# Shaping an antibody interface against a PAC domain-containing protein

The target was a bacterial PAC domain-containing protein, possibly a single domain of it. Its site, built largely from loops and helices, mixed hydrophobic and charged side chains and was bound in the model by an antibody Fv.

Target sequence: MLFDKMSADMVKALIETIPAEITVIDANDEVVGWNKHETRVFRRPMTAMGMNFRQCHPQKSLDLVERLVGELKAGTRDKATFWIDLEVVKGEPKHKMLIEFYALRDDKGNYLGCLEFTQDVQEIRELQGQRRLMD

Starting Fv: VH: QVQLKQSGAELVRPGASVKLSCKASGYTFTYYFLNWLKKRPGQGLEWIARINPENGRVYYNENFKDKATLTAEKSSSNVYMQLSSLTSEDSAVYFCARLTFGANPFGAFTEDVWGTGTTVTVSS VL: DIVMTQSQKFMSTSGGDRVSITCKTSQNVFYYVAWFQQKPGQSPKLLIYSADNRATGVSDRFTGSGSGTEFIFTISYAQSEDLADYFCHQYYVIPETFGAGTKLELK

A model of the two together, with the target as the first chain:
Amino acid sequence: MLFDKMSADMVKALIETIPAEITVIDANDEVVGWNKHETRVFRRPMTAMGMNFRQCHPQKSLDLVERLVGELKAGTRDKATFWIDLEVVKGEPKHKMLIEFYALRDDKGNYLGCLEFTQDVQEIRELQGQRRLMD
Amino acid sequence: QVQLKQSGAELVRPGASVKLSCKASGYTFTYYFLNWLKKRPGQGLEWIARINPENGRVYYNENFKDKATLTAEKSSSNVYMQLSSLTSEDSAVYFCARLTFGANPFGAFTEDVWGTGTTVTVSS
Amino acid sequence: DIVMTQSQKFMSTSGGDRVSITCKTSQNVFYYVAWFQQKPGQSPKLLIYSADNRATGVSDRFTGSGSGTEFIFTISYAQSEDLADYFCHQYYVIPETFGAGTKLELK
């Protein structure tokens, strides 16, 4: 309803413009898409398309990933949030990276998959005062 | 320890088929895609196909689509490749290889563990 | 298919010298290039992935650099144990493709 007037090109541009790195995982735990392919910090080769989501994480984190996916599918969790310090540019101070997972559900509440949503929040953490539009 | 153990050398006649095996151990078999690759002397490696052992889905190189058939057997942690209608061009060393377990953010899906190789010789 | 070109088929070393091998790609592969070492009768061994990351347990004498369509693999002080074939590999798109290799020989 709210999106009925958006063309496929408009939806693509919206997703590409969002100031976050988006990865979409389907109900079979497979990677089905991402934005910002050429500019994202957490780069993905095209061979990542269709890969199992578990292969996109270190083996040492796998028990946590299994718990997260299970809870999202069961409906006992709708999101998870964590953050890391990452060297985005070699030799420069690390940036705080906020990483979130969201369950994607249809209007009936059925699990469609998972959204991975990642933001570089370093500059946001350092904001001071107020800045008016166009200043 | 992570290992990929391949079946022994094969000497076969033109027109025959051969089935090569790759046994995985030391890791969770269904979590990693496996590639099969061909090596002939003086040539670069050729990627044949890869298989998702979780669901049996295979992605073939178009040049090998009518030559190779991959299957996986979860119960024994084996991947198989059948080569059909063999010719002298199929004489090579064949490798299975595991794609890396990607570490976010630097995850890479390249071959980190290789099998020992299986030599196939098609006699003229 | 993305063509991986290693123009040097052979390279010679007297030991202790710096050896560099270039790999050019026919299309942009960003940084999704790996370098492998293969000794006669052995399986390939991963040395470098993502253009410049050393695989676990690989000596820091081995380095990689480049992005896009040109990649360089360097051995800072070549040793007798480094005599092998070296080949580049792109894993950006399927089919994955490989260079024909460069054989490092003792002079």

Numbering runs sequentially along each chain rather than by an antibody scheme. Binder residues are marked VH or VL, and all others belong to the target. Every structure and outcome here was predicted by computer, and none was measured at the bench.

At the start, VL lay along target His37, Glu38 and Arg43 to Thr47, while VH covered Met51 and its surroundings.

## 1. VH N104D

VH N104D made no appreciable difference to the prediction. Neither asparagine nor aspartate held a steady target contact at this CDR-H3 position, so the added charge apparently had no partner. The starting design was kept.

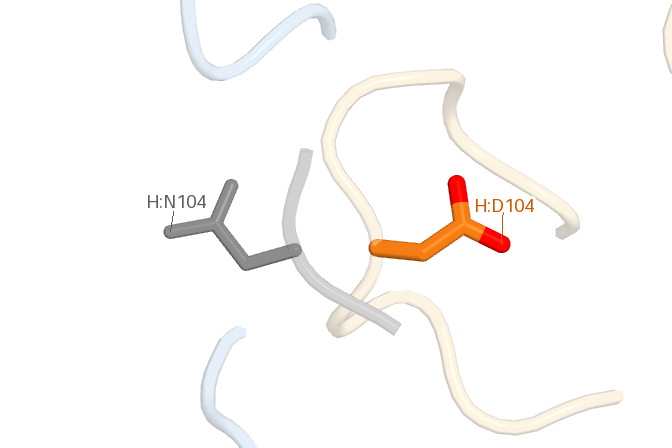
VH N104D, with the old binder overlaid on the new pose, the old side chain gray and the new orange; target residues, otherwise blue, are too distant to appear. The close-ups each come from a single predicted structure, whose polar contacts are dashed; a bond that most other predictions lack is treated as absent in the text.

## 2. VH A103W + N104F

VH A103W + N104F brought neither a predicted gain nor a loss, and was set aside. In CDR-H3, VH Ala103 had only grazed Pro58, whereas tryptophan lay against Phe42, His57, Pro58, Phe82 and Ile99. VH Phe104 made only glancing contacts. The contacts did not explain why the extra hydrophobic packing earned nothing.

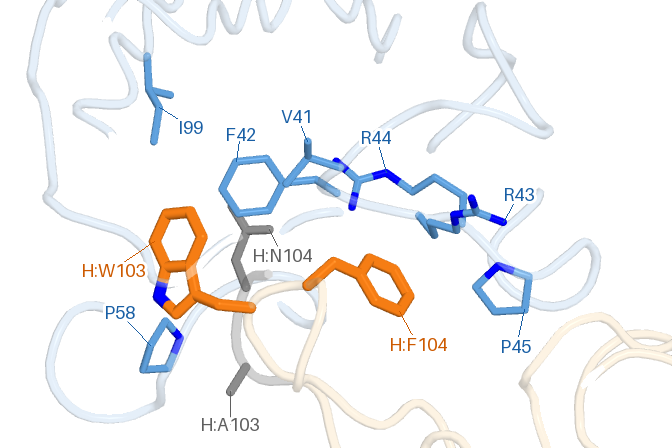
VH A103W + N104F beside target Val41 to Pro45, Pro58 and Ile99.

## 3. VL Y91Q

VL Y91Q was expected to hurt. In CDR-L3, VL Tyr91 had hydrogen-bonded to Thr47 through its backbone, and the mutant could not be placed reliably on the target. Since glutamine offers the same backbone groups, the ring may have helped shape the loop.

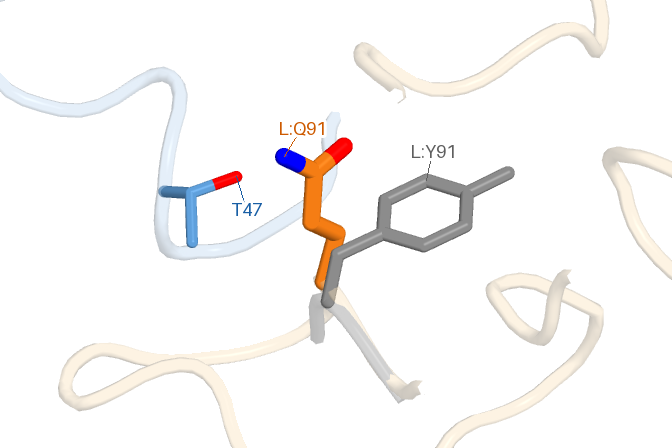
VL Y91Q near target Thr47.

## 4. VL Y92V

The neighbouring mutation, VL Y92V, gave a predicted loss. VL Tyr92 had hydrogen-bonded to His37, rested against His37, Pro45 and Met46, and paired its backbone with those of Met46 and Thr47. No dependable pose emerged with valine, whose short, branched, nonpolar side chain perhaps suited this hydrogen-bond network poorly.

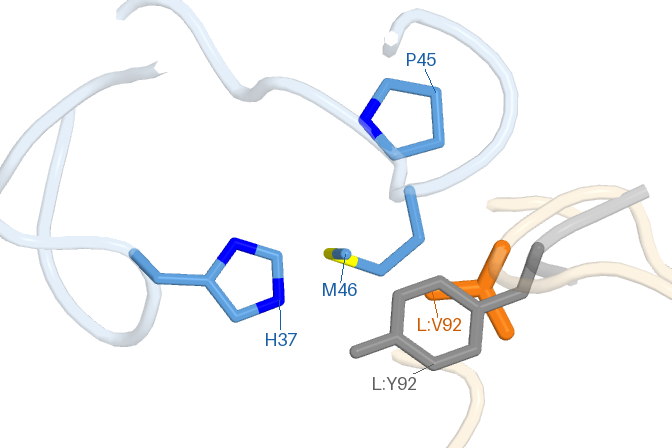
VL Y92V with target His37, Pro45 and Met46.

## 5. VL Y31E

VL Y31E was a predicted gain and became the best design so far. The CDR-L1 tyrosine had leaned against Arg43, whereas glutamate formed a salt bridge with it. An opposite charge probably complemented this arginine better than an aromatic ring did.

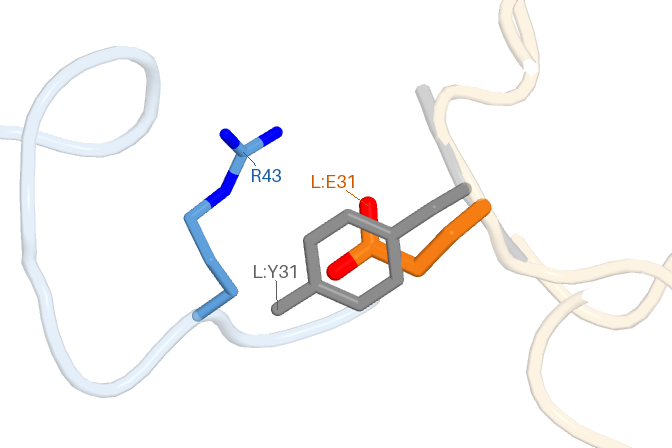
VL Y31E next to target Arg43.

## 6. VH N104Y + VL F30Y + VL Y92R

Added to design 5, VH N104Y + VL F30Y + VL Y92R was expected to hurt. VH Tyr104 found new packing on Phe42, Pro58 and Ile84, and VL Tyr30 hydrogen-bonded to Glu38, where phenylalanine had packed. VL Arg92, however, kept only the backbone bond to Met46, and VH contacts with Gln55 and Gln59 lapsed. The thinner CDR-L3 network was a plausible cause, though no mutation was isolated.

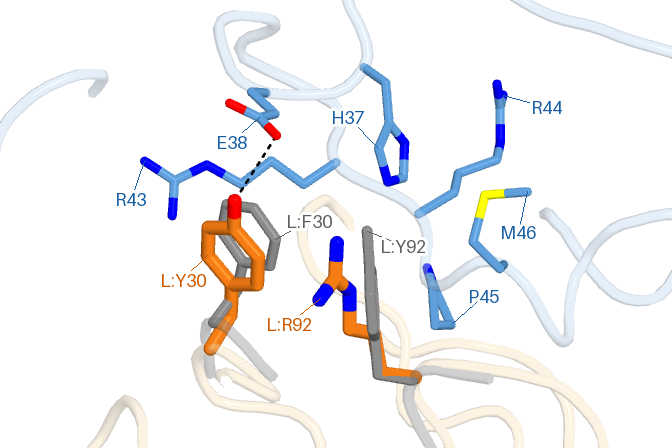
VL F30Y + Y92R with target His37, Glu38 and Arg43 to Met46.

## 7. VH A103T

VH A103T left the prediction about level with design 5, which was retained. The CDR-H3 alanine had merely brushed Pro58, and threonine found no lasting contact. VH Phe101 lost its packing on Arg54 at no evident cost.

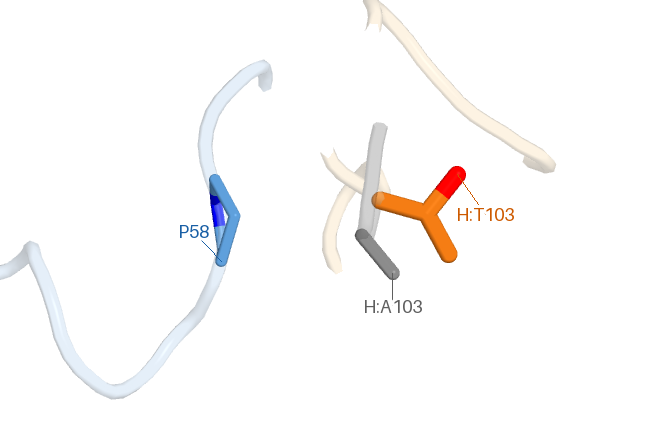
VH A103T near target Pro58.

## 8. VH Y31S + F33L + G102K

VH Y31S + F33L + G102K caused a large predicted loss, with no trustworthy pose. In CDR-H1, VH Tyr31 had contacted Arg54 and Leu62 and hydrogen-bonded to Glu66, while VH Phe33 had covered Gly50 and Met51. In CDR-H3, VH Gly102 had shared a backbone hydrogen bond with Gln55. Losing either ring, or glycine's conformational freedom, could have been responsible.

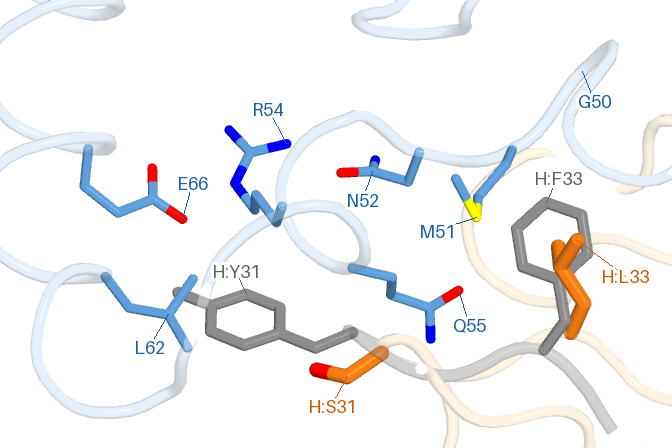
VH Y31S + F33L with target residues including Gly50, Met51, Arg54, Leu62 and Glu66.

## 9. VH N52T + VL Y32N + VL I94Q

VH N52T + VL Y32N + VL I94Q was expected to hurt badly, and the pose became uncertain. VH Asn52 in CDR-H2 had hydrogen-bonded to Glu30. VL Tyr32 in CDR-L1 had stretched along Arg43, Arg44 and Pro45, bonding to the Arg44 backbone, while VL Ile94 had scarcely reached Thr47. Asparagine was probably too small to replace the ring, but the effects could not be separated.

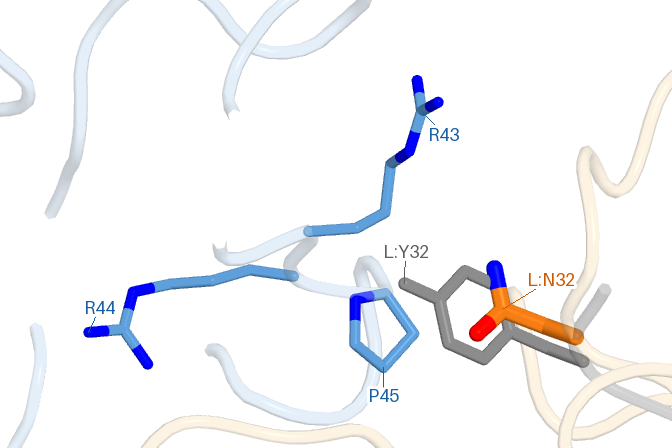
VL Y32N beside target Arg43, Arg44 and Pro45.

## 10. VH F101Y + VH F109Y + VL Y92W

Together, VH F101Y + VH F109Y + VL Y92W produced a large predicted loss and no reliable complex. VH Phe101 had nestled among residues from Arg54 to Leu62, VH Phe109 had touched Pro45, Met51 and Cys56 among others, and VL Tyr92 had held the His37 network. Although all three stayed aromatic, added hydroxyls or a larger ring may have crowded these closely packed positions.

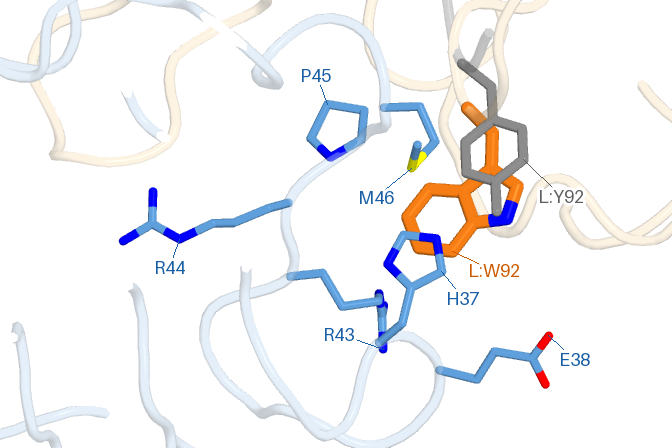
VL Y92W with target His37, Glu38 and Arg43 to Met46.

## 11. VL Y91G

VL Y91G was a predicted loss. Glycine preserved the backbone bond to Thr47, but CDR-H3 contacts shifted: VH Phe101 exchanged Arg54 and Gln59 for Met51, and VH Phe109 left Gln55. Taken with design 3, this suggested that the tyrosine supported the surrounding loops.

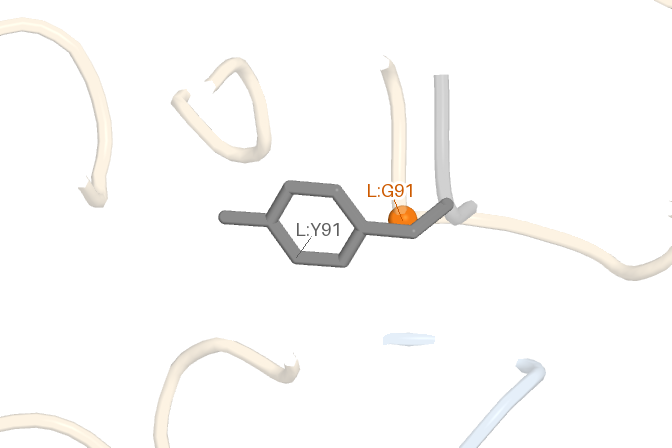
VL Y91G, with no target residue near enough to show.

## 12. VH E54N + VH P105F + VL Y32F

VH E54N + VH P105F + VL Y32F was expected to help, replacing design 5 as the best design so far. Where VH Pro105 had touched Phe42, phenylalanine reached His57, Pro58, Phe82, Ile84 and Ile99, and VH Phe106 took over Phe42. VL Phe32 kept its packing but gave up the bond to Arg44, while VH position 54 in CDR-H2 still had no steady contact.

Covering the hydrophobic patch may have contributed. However, the mutations came together, and similar coverage in design 2 had brought no gain.

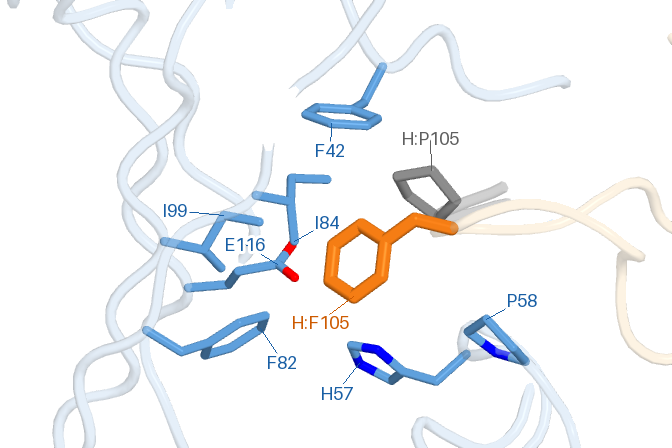
VH P105F among target Phe42, His57, Pro58, Phe82, Ile84, Ile99 and Glu116.

## 13. VH N104D + VH F109W + VL F30Y

VH N104D + VH F109W + VL F30Y was predicted to be roughly neutral, so design 12 stood. VH Trp109 replaced packing on Gln55 with a hydrogen bond to its backbone, and VL Tyr30 likewise traded packing for a bond at Glu38. VH Asp104 remained peripheral, and VH Phe105 lost Pro58. These exchanges may have cancelled out.

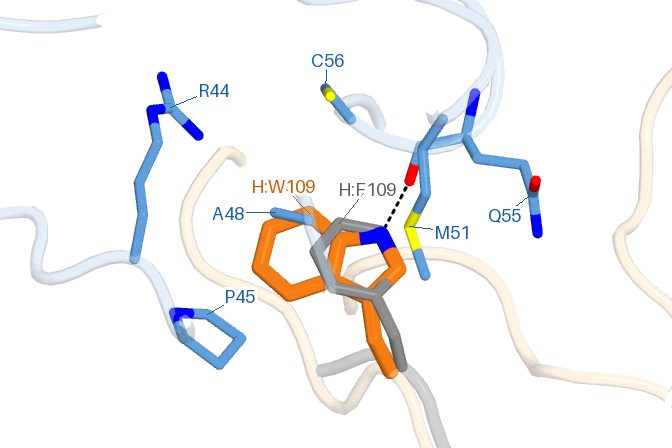
VH F109W with target Arg44, Pro45, Ala48, Met51, Gln55 and Cys56.

## 14. VH T110F

VH T110F was expected to hurt. Neither side chain steadily touched the target, yet VH Phe101 lost Arg54 and Gln59 while gaining Cys56. The added bulk may have acted indirectly by reshaping CDR-H3.

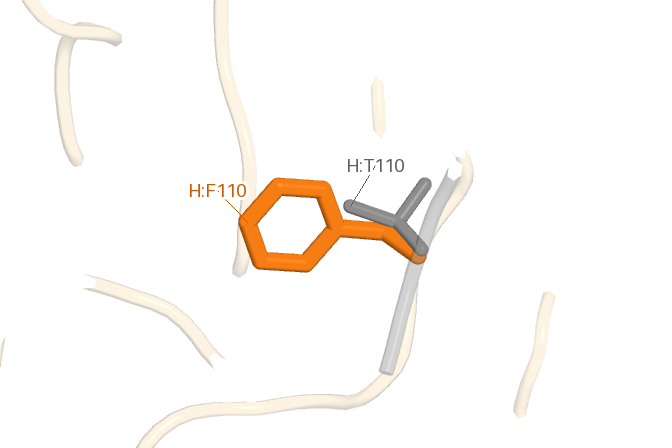
VH T110F, with no target residue within drawing distance.

## 15. VH G107E + VL Y92E

VH G107E + VL Y92E gave a predicted gain over design 12 and was kept. In CDR-H3, VH Gly107 had hardly met Cys56, whereas glutamate formed a salt bridge with Lys60. VL Glu92 lost the ring's packing but preserved the hydrogen bonds to His37, Met46 and Thr47, adding another to the Met46 backbone. Elsewhere, VH gained packing on Gln55 and lost bonds to Glu66 and Glu30. Either glutamate, or both, could have driven the gain.

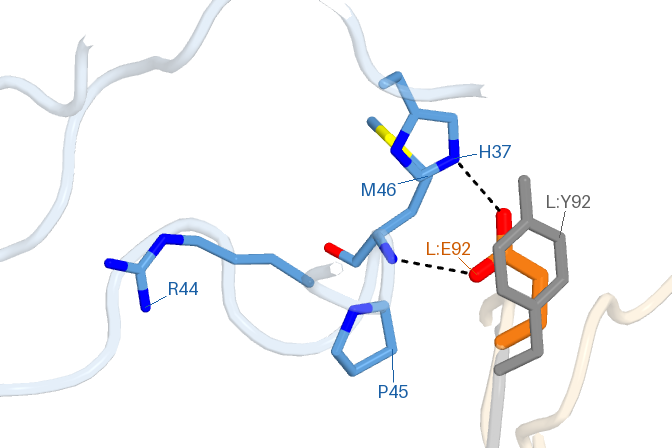
VL Y92E beside target His37, Arg44, Pro45 and Met46.

## What the target wanted from a binder

Design 15 was the best overall, carrying VH E54N + P105F + G107E and VL Y31E + Y32F + Y92E. It represented a large predicted gain over the start, with a confidently modelled interface.

Final Fv: VH: QVQLKQSGAELVRPGASVKLSCKASGYTFTYYFLNWLKKRPGQGLEWIARINPNNGRVYYNENFKDKATLTAEKSSSNVYMQLSSLTSEDSAVYFCARLTFGANFFEAFTEDVWGTGTTVTVSS VL: DIVMTQSQKFMSTSGGDRVSITCKTSQNVFEFVAWFQQKPGQSPKLLIYSADNRATGVSDRFTGSGSGTEFIFTISYAQSEDLADYFCHQYEVIPETFGAGTKLELK

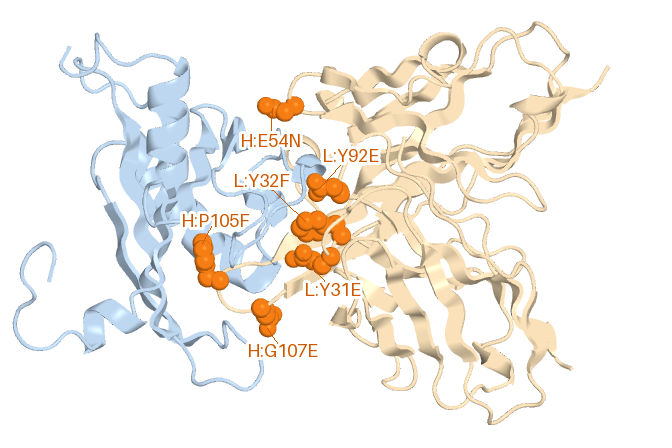
The final complex, with the target pale blue, the binder pale orange and the mutated side chains as orange spheres.

The predictions favored acidic side chains opposite the target's basic ones: VL Glu31 at Arg43, the only gain traced to a single mutation, and possibly VH Glu107 at Lys60. At VL position 92, they favored tyrosine or glutamate, which maintained the hydrogen bonds to His37 and the Met46–Thr47 backbone. VH Arg50 and VH Asn52 supplied further polar links to Thr47 and Glu30.

Aromatic rings carried much of the favored packing: VL Phe32 along Arg43 to Pro45, VH Phe33 on Met51, VH Phe105 in the patch around Phe82 and Ile99, and VH Phe109 by Cys56.

The predictions argued against removing the ring of VL Tyr91, placing valine at VL position 92, or putting phenylalanine at VH position 110. Less certainly, because these mutations came in groups, they disfavored arginine or tryptophan at VL position 92 and the loss of rings at VH positions 31 and 33 or VL position 32.